Interviewer: The target is a 2Fe-2S ferredoxin-type domain-containing protein. Its site combines acidic side chains, an exposed aromatic ring and a cysteine-rich loop, so a binder has to accommodate charge, greasy surface and bare backbone together.

The target sequence is MPRITFVSPSGTKRMVEGDIGQSVMEIARRNGVEGIIGECGGCCACATCHLYVDDEWRAAAGPPSADEADMLEFAYDRRSQSRLSCQIRLRPELDGIIVHTPDKQGT

The starting binder is GWEEKYEKIARMFRRAEEELGEEDKKIFSMFKFFKHVYHKFEELLRKLEDDGGDDEDVREERERLEKKFMRVMERMARKFEEHVEEIRRRRRLR

How does the binder approach that surface?

Designer: With its second and third helices. All structures and outcomes here are computed rather than measured, so they may be mistaken.

Interviewer: Take the binder substitution F33E. Is predicted binding up, down or flat?

Designer: Up. F33, on the second helix, rests against the target's C46, A47 and M71. Glutamate keeps the C46 contact and hydrogen bonds to T48 and the backbone of A47. That loop seems to offer polar partners a phenyl ring cannot use. This becomes the best design so far.

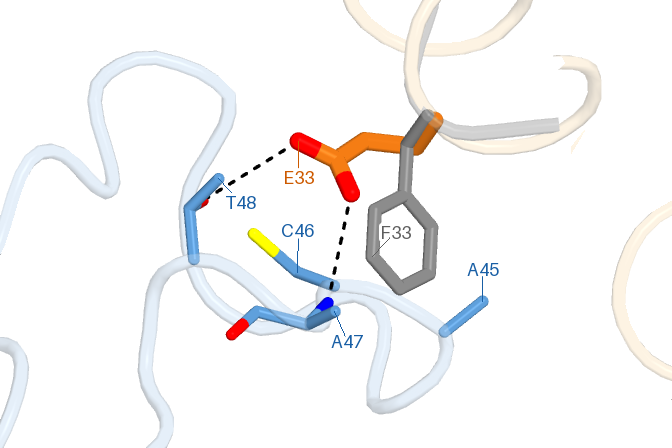
F33E near target A45, C46, A47 and T48, with the old side chain gray, the new one orange and target residues blue. In every panel, a dashed line is a polar contact in that particular model; the discussion ignores those that don't recur across predictions.

Interviewer: Does F41Y/R71K help or hurt?

Designer: Neither, as modelled, so it is set aside. Tyrosine at 41 meets the target's F74 as phenylalanine does, and lysine at 71, on the third helix, preserves the salt bridge to target D70.

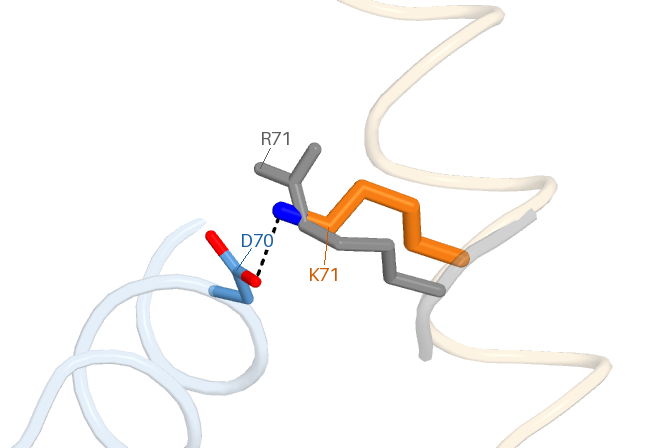
R71K beside target D70.

Interviewer: True or false: F41Y/V72I would boost predicted affinity.

Designer: False; it goes down. V72 sits against the target's D70, M71 and F74. Isoleucine loses D70, and the binder's E33 loses its bond to A47. Since F41Y is tolerated in the previous variant, I suspect the bulkier isoleucine fits poorly, though it isn't tested alone.

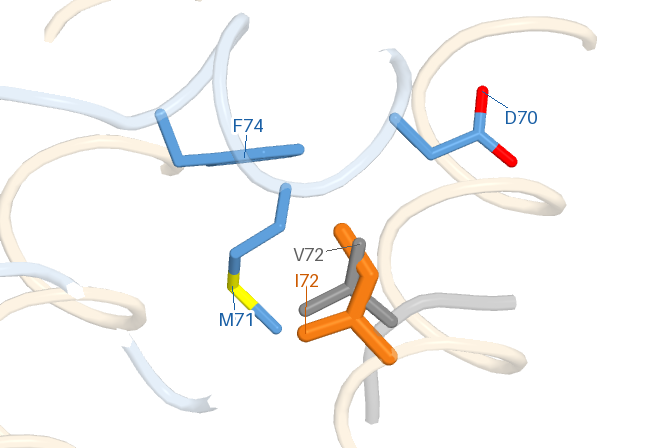
V72I with target D70, M71 and F74.

Interviewer: Should E33D/K40E be avoided?

Designer: Not necessarily; it's predicted to be neutral, and we don't keep it. The shorter aspartate gives up the loop hydrogen bonds and lies against target A45, while position 40 still touches F74 despite its reversed charge. The contacts don't explain why losing those bonds costs so little.

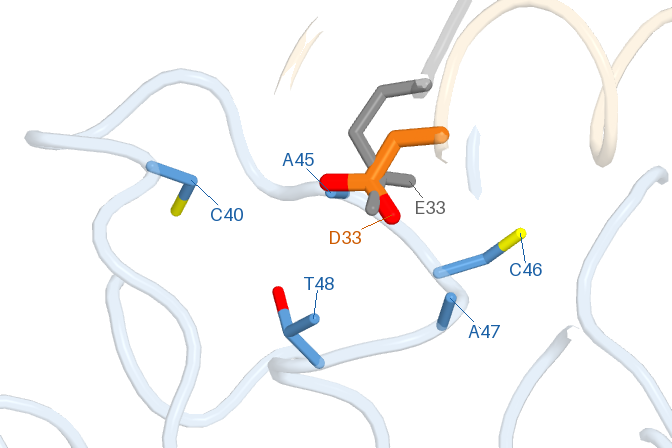
E33D with target C40, A45, C46, A47 and T48.

Interviewer: Could E33A/F69M cost the binder some of its grip?

Designer: No, the modelled grip stays about the same, so we stay with the F33E design. Alanine only grazes the target's E39 and C46, and methionine at 69 takes over the contact with F74. Again the hydrogen bonds vanish without an evident penalty, although one substitution could be masking the other.

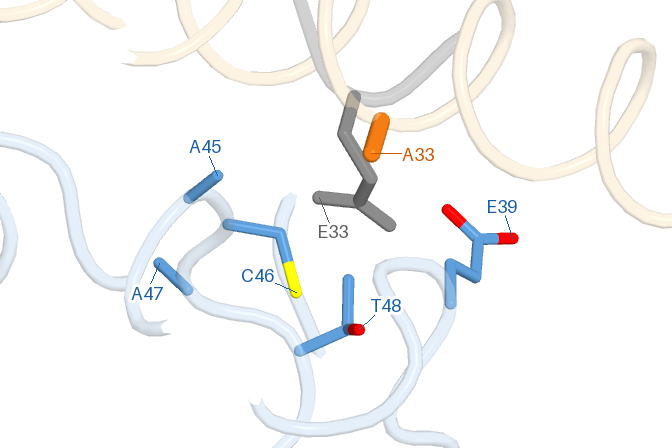
E33A with target E39, C46, A47 and T48.

Interviewer: What consequence does E33D/L44V have?

Designer: Predicted binding becomes weaker. Aspartate touches C46 without the hydrogen bonds, and valine at 44 no longer reaches target F74 as leucine does. Because E33D also appears in a neutral pair, the shortened side chain at 44 may contribute, but the two aren't separated here.

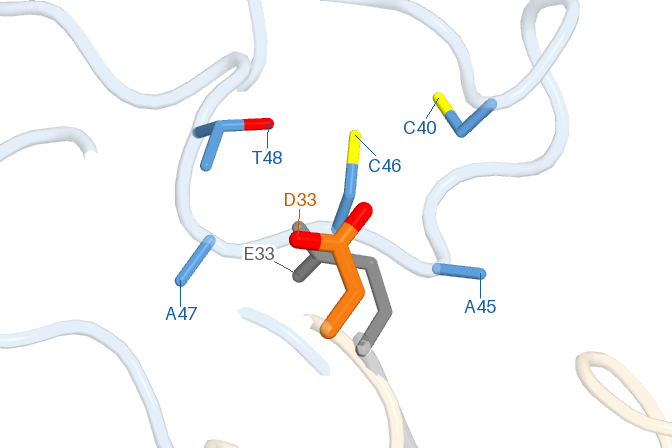
E33D near target C40, C46, A47 and T48.

Interviewer: With L44K, is binding up, down or flat?

Designer: Flat in the prediction, so leucine stays. Lysine leaves the target's F74 for E73, making a salt bridge and a backbone hydrogen bond. It looks like an even trade of hydrophobic contact for polar contact.

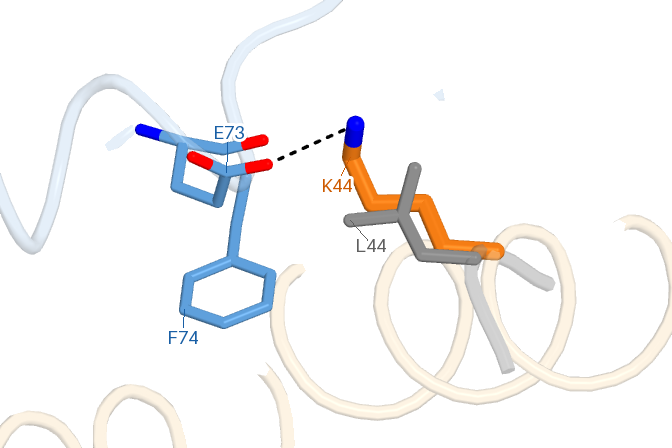
L44K beside target E73 and F74.

Interviewer: Does E33A/R75E help or hurt?

Designer: It hurts, by the prediction. Alanine merely brushes C46. The binder's R75, on the third helix, lies against target C44 and forms a salt bridge with D67, whereas glutamate makes no lasting contact. Two polar attachments go at once, so this pair alone can't apportion the loss.

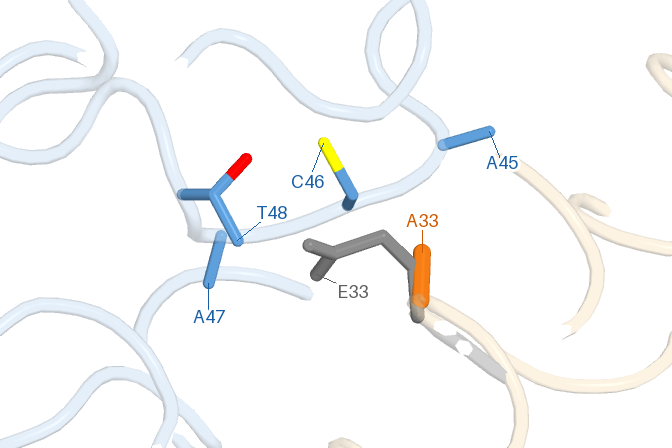
E33A with target A45, C46, A47 and T48.

Interviewer: True or false: R75E alone would boost affinity.

Designer: False; computed affinity falls. The C44 contact and D67 salt bridge disappear even with E33 in place, so this substitution is enough to do harm. An acid is presumably unwelcome where the target presents its own carboxylate.

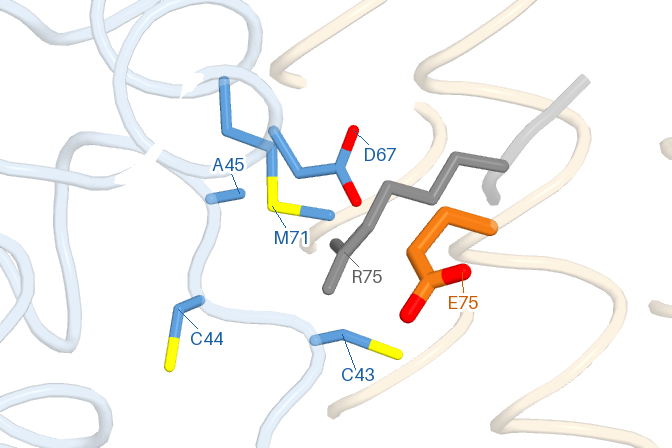
R75E with target C43, C44, A45 and D67.

Interviewer: Should S29G/K40R be avoided?

Designer: No, it boosts predicted binding, and both substitutions join F33E in the best design so far. Arginine keeps lysine's contact with target F74 and adds a hydrogen bond to its backbone. S29 has no stable contact, and glycine just skims target E39. The binder's H36 also gains contact with T48 and a bond to the Q105 backbone. Arginine's extra bond is a plausible cause, but glycine may share the credit.

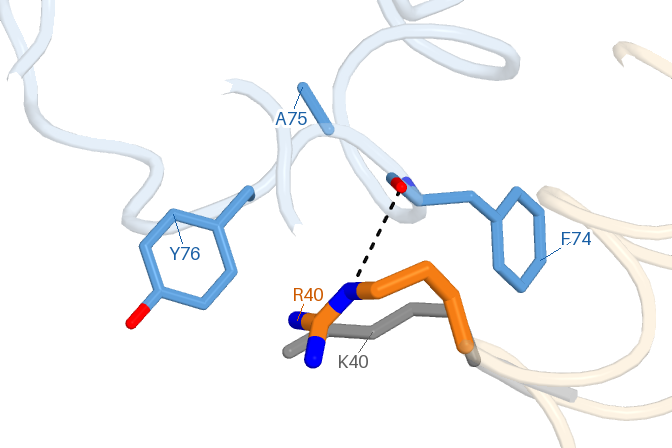
K40R beside target F74, A75 and Y76.

Interviewer: Could E33D, on its own in this design, cost some grip?

Designer: Yes, the modelled grip loosens. Aspartate still hydrogen bonds to T48 and touches C40 and C46, but misses the A47 backbone, and the binder's R40 loses its bond to F74. Glutamate's extra methylene seems useful in this setting, although the earlier neutral pair suggests that depends on the surrounding residues.

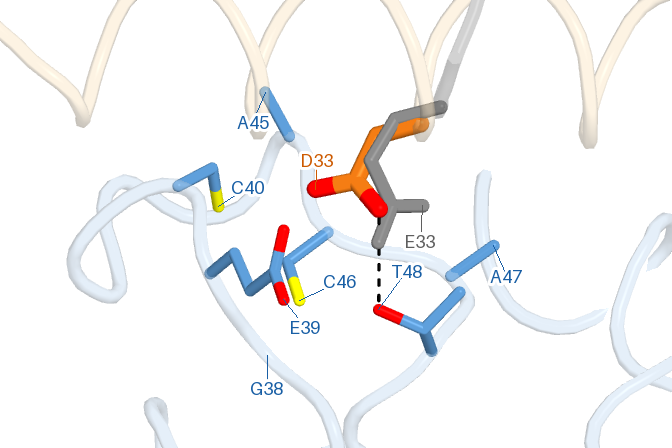
E33D with target C40, C46, A47 and T48.

Interviewer: What does H36S/M76F do to binding?

Designer: It is expected to weaken it. Serine gives up histidine's T48 contact and Q105 bond, scarcely reaching the target's G106 and T107. Phenylalanine at 76 keeps target A45 but loses M71. The backbone bonds made by the binder's E33 and R40 go too. Either a gap at 36 or a rigid ring at 76 could unsettle the fit.

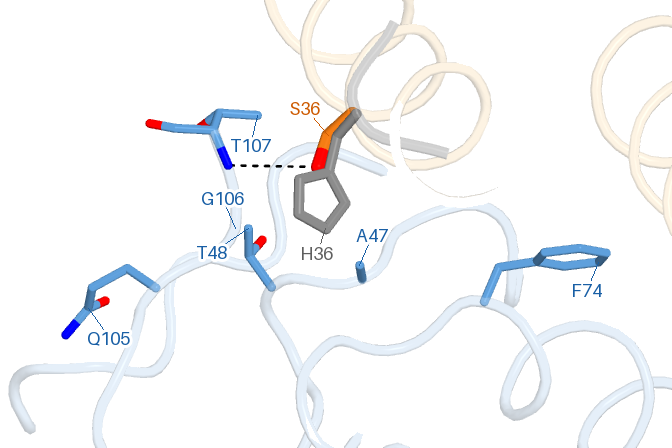
H36S near target T48, Q105, G106 and T107.

Interviewer: After K32R/H36F, is binding up, down or flat?

Designer: Up, as computed, and both are carried into the best design so far. K32 has no persistent partner, while arginine forms a salt bridge with target E39. Phenylalanine gives up histidine's hydrogen bond but lies across A47, T48, Q105 and G106. Charge pairing and broader ring contact are both reasonable explanations, and neither is isolated.

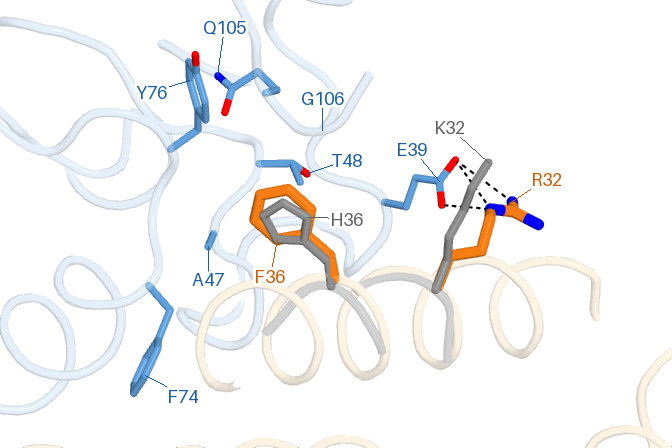
H36F and K32R with target E39, A47, T48, Q105 and G106.

Interviewer: Does F28S help or hurt?

Designer: Neither, in the prediction, and it isn't adopted. Position 28 is on the second helix, but neither side chain engages the target. The binder's R75 loses its C44 contact with no clear cost.

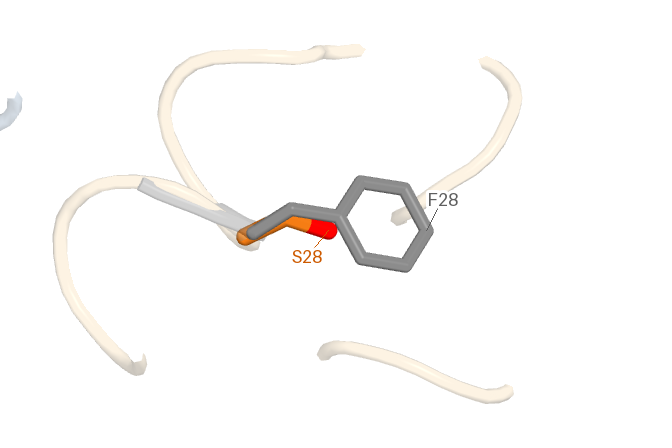
F28S, with no target residue close enough to be drawn.

Interviewer: True or false: Y6F would boost affinity.

Designer: False; predicted affinity stays level, and tyrosine remains. This position is on the first helix and holds no contact with the target, with or without the hydroxyl.

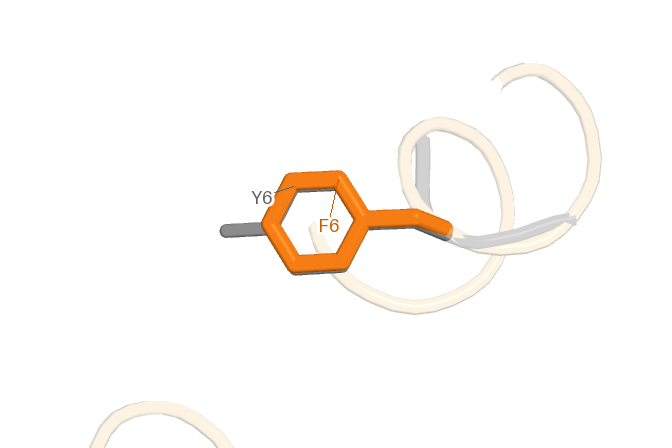
Y6F, with no target residue near enough to show.

Interviewer: Should E33T be avoided?

Designer: Yes, modelled binding drops. In this design glutamate hydrogen bonds to T48 and the backbones of E39 and A47, despite sitting near E39's negative charge. Threonine retains only the C46 contact, and the binder's F36 loses A47 and Q105. A short, branched side chain probably can't span the loop.

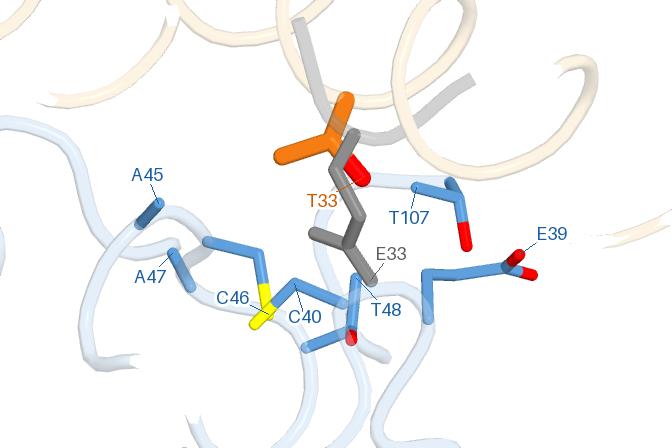
E33T with target E39, C46, A47 and T48.

Interviewer: Could R62K/L65V cost the binder some grip?

Designer: No, the predicted grip is much as before, and the pair is left out. Both positions are on the third helix. Neither residue at 62 engages the target, and valine at 65 loses E73 but still touches F74, which may be enough.

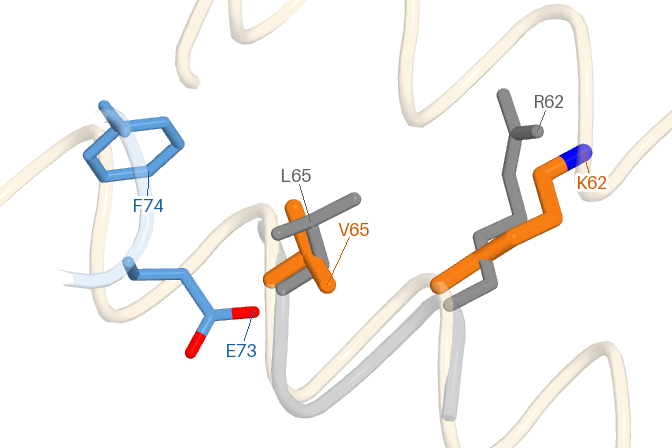
L65V and R62K with target E73 and F74.

Interviewer: Which design is best overall?

Designer: The one carrying S29G/K32R/F33E/H36F/K40R. Its predicted binding is far better than the starting binder's, and its modelled interface is a confident one.

Its sequence is GWEEKYEKIARMFRRAEEELGEEDKKIFGMFREFKFVYHRFEELLRKLEDDGGDDEDVREERERLEKKFMRVMERMARKFEEHVEEIRRRRRLR

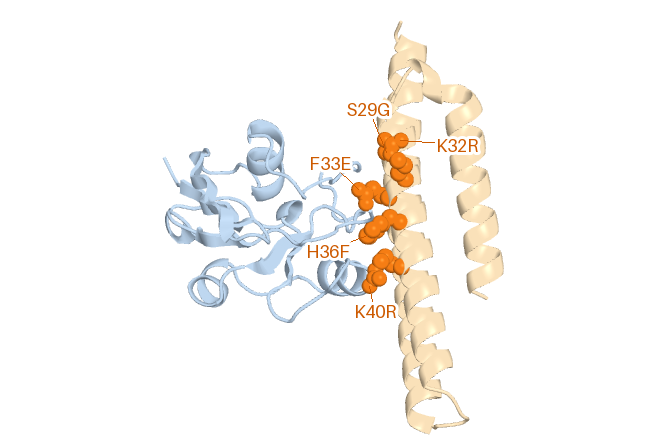
The final complex, with the target pale blue, the binder pale orange and side chains that differ from the start as orange spheres.

Interviewer: What does this target want from a binder?

Designer: The predictions favor a hydrophobic cradle for the target's F74, built from the binder's V37, F41, L44, L65, F69 and V72, with M76 against target A45 and M71. Several of those positions tolerate substitution, but variants with isoleucine at 72, valine at 44 or phenylalanine at 76 fare worse, each alongside another change.

Around that cradle they favor positive side chains facing the target's acids: R75 with D67, R71 with D70, K68 with E73 and R32 with E39. The evidence is clearest at 75, where glutamate is one to avoid.

At the cysteine-rich loop they favor glutamate at 33, long enough to reach T48 and the backbone. Aspartate or threonine alone does worse, although some paired variants get by without glutamate. Nearby, they favor a ring at 36 and an arginine at 40 that bonds to the target's backbone, with the caveat that each arrives with a partner substitution.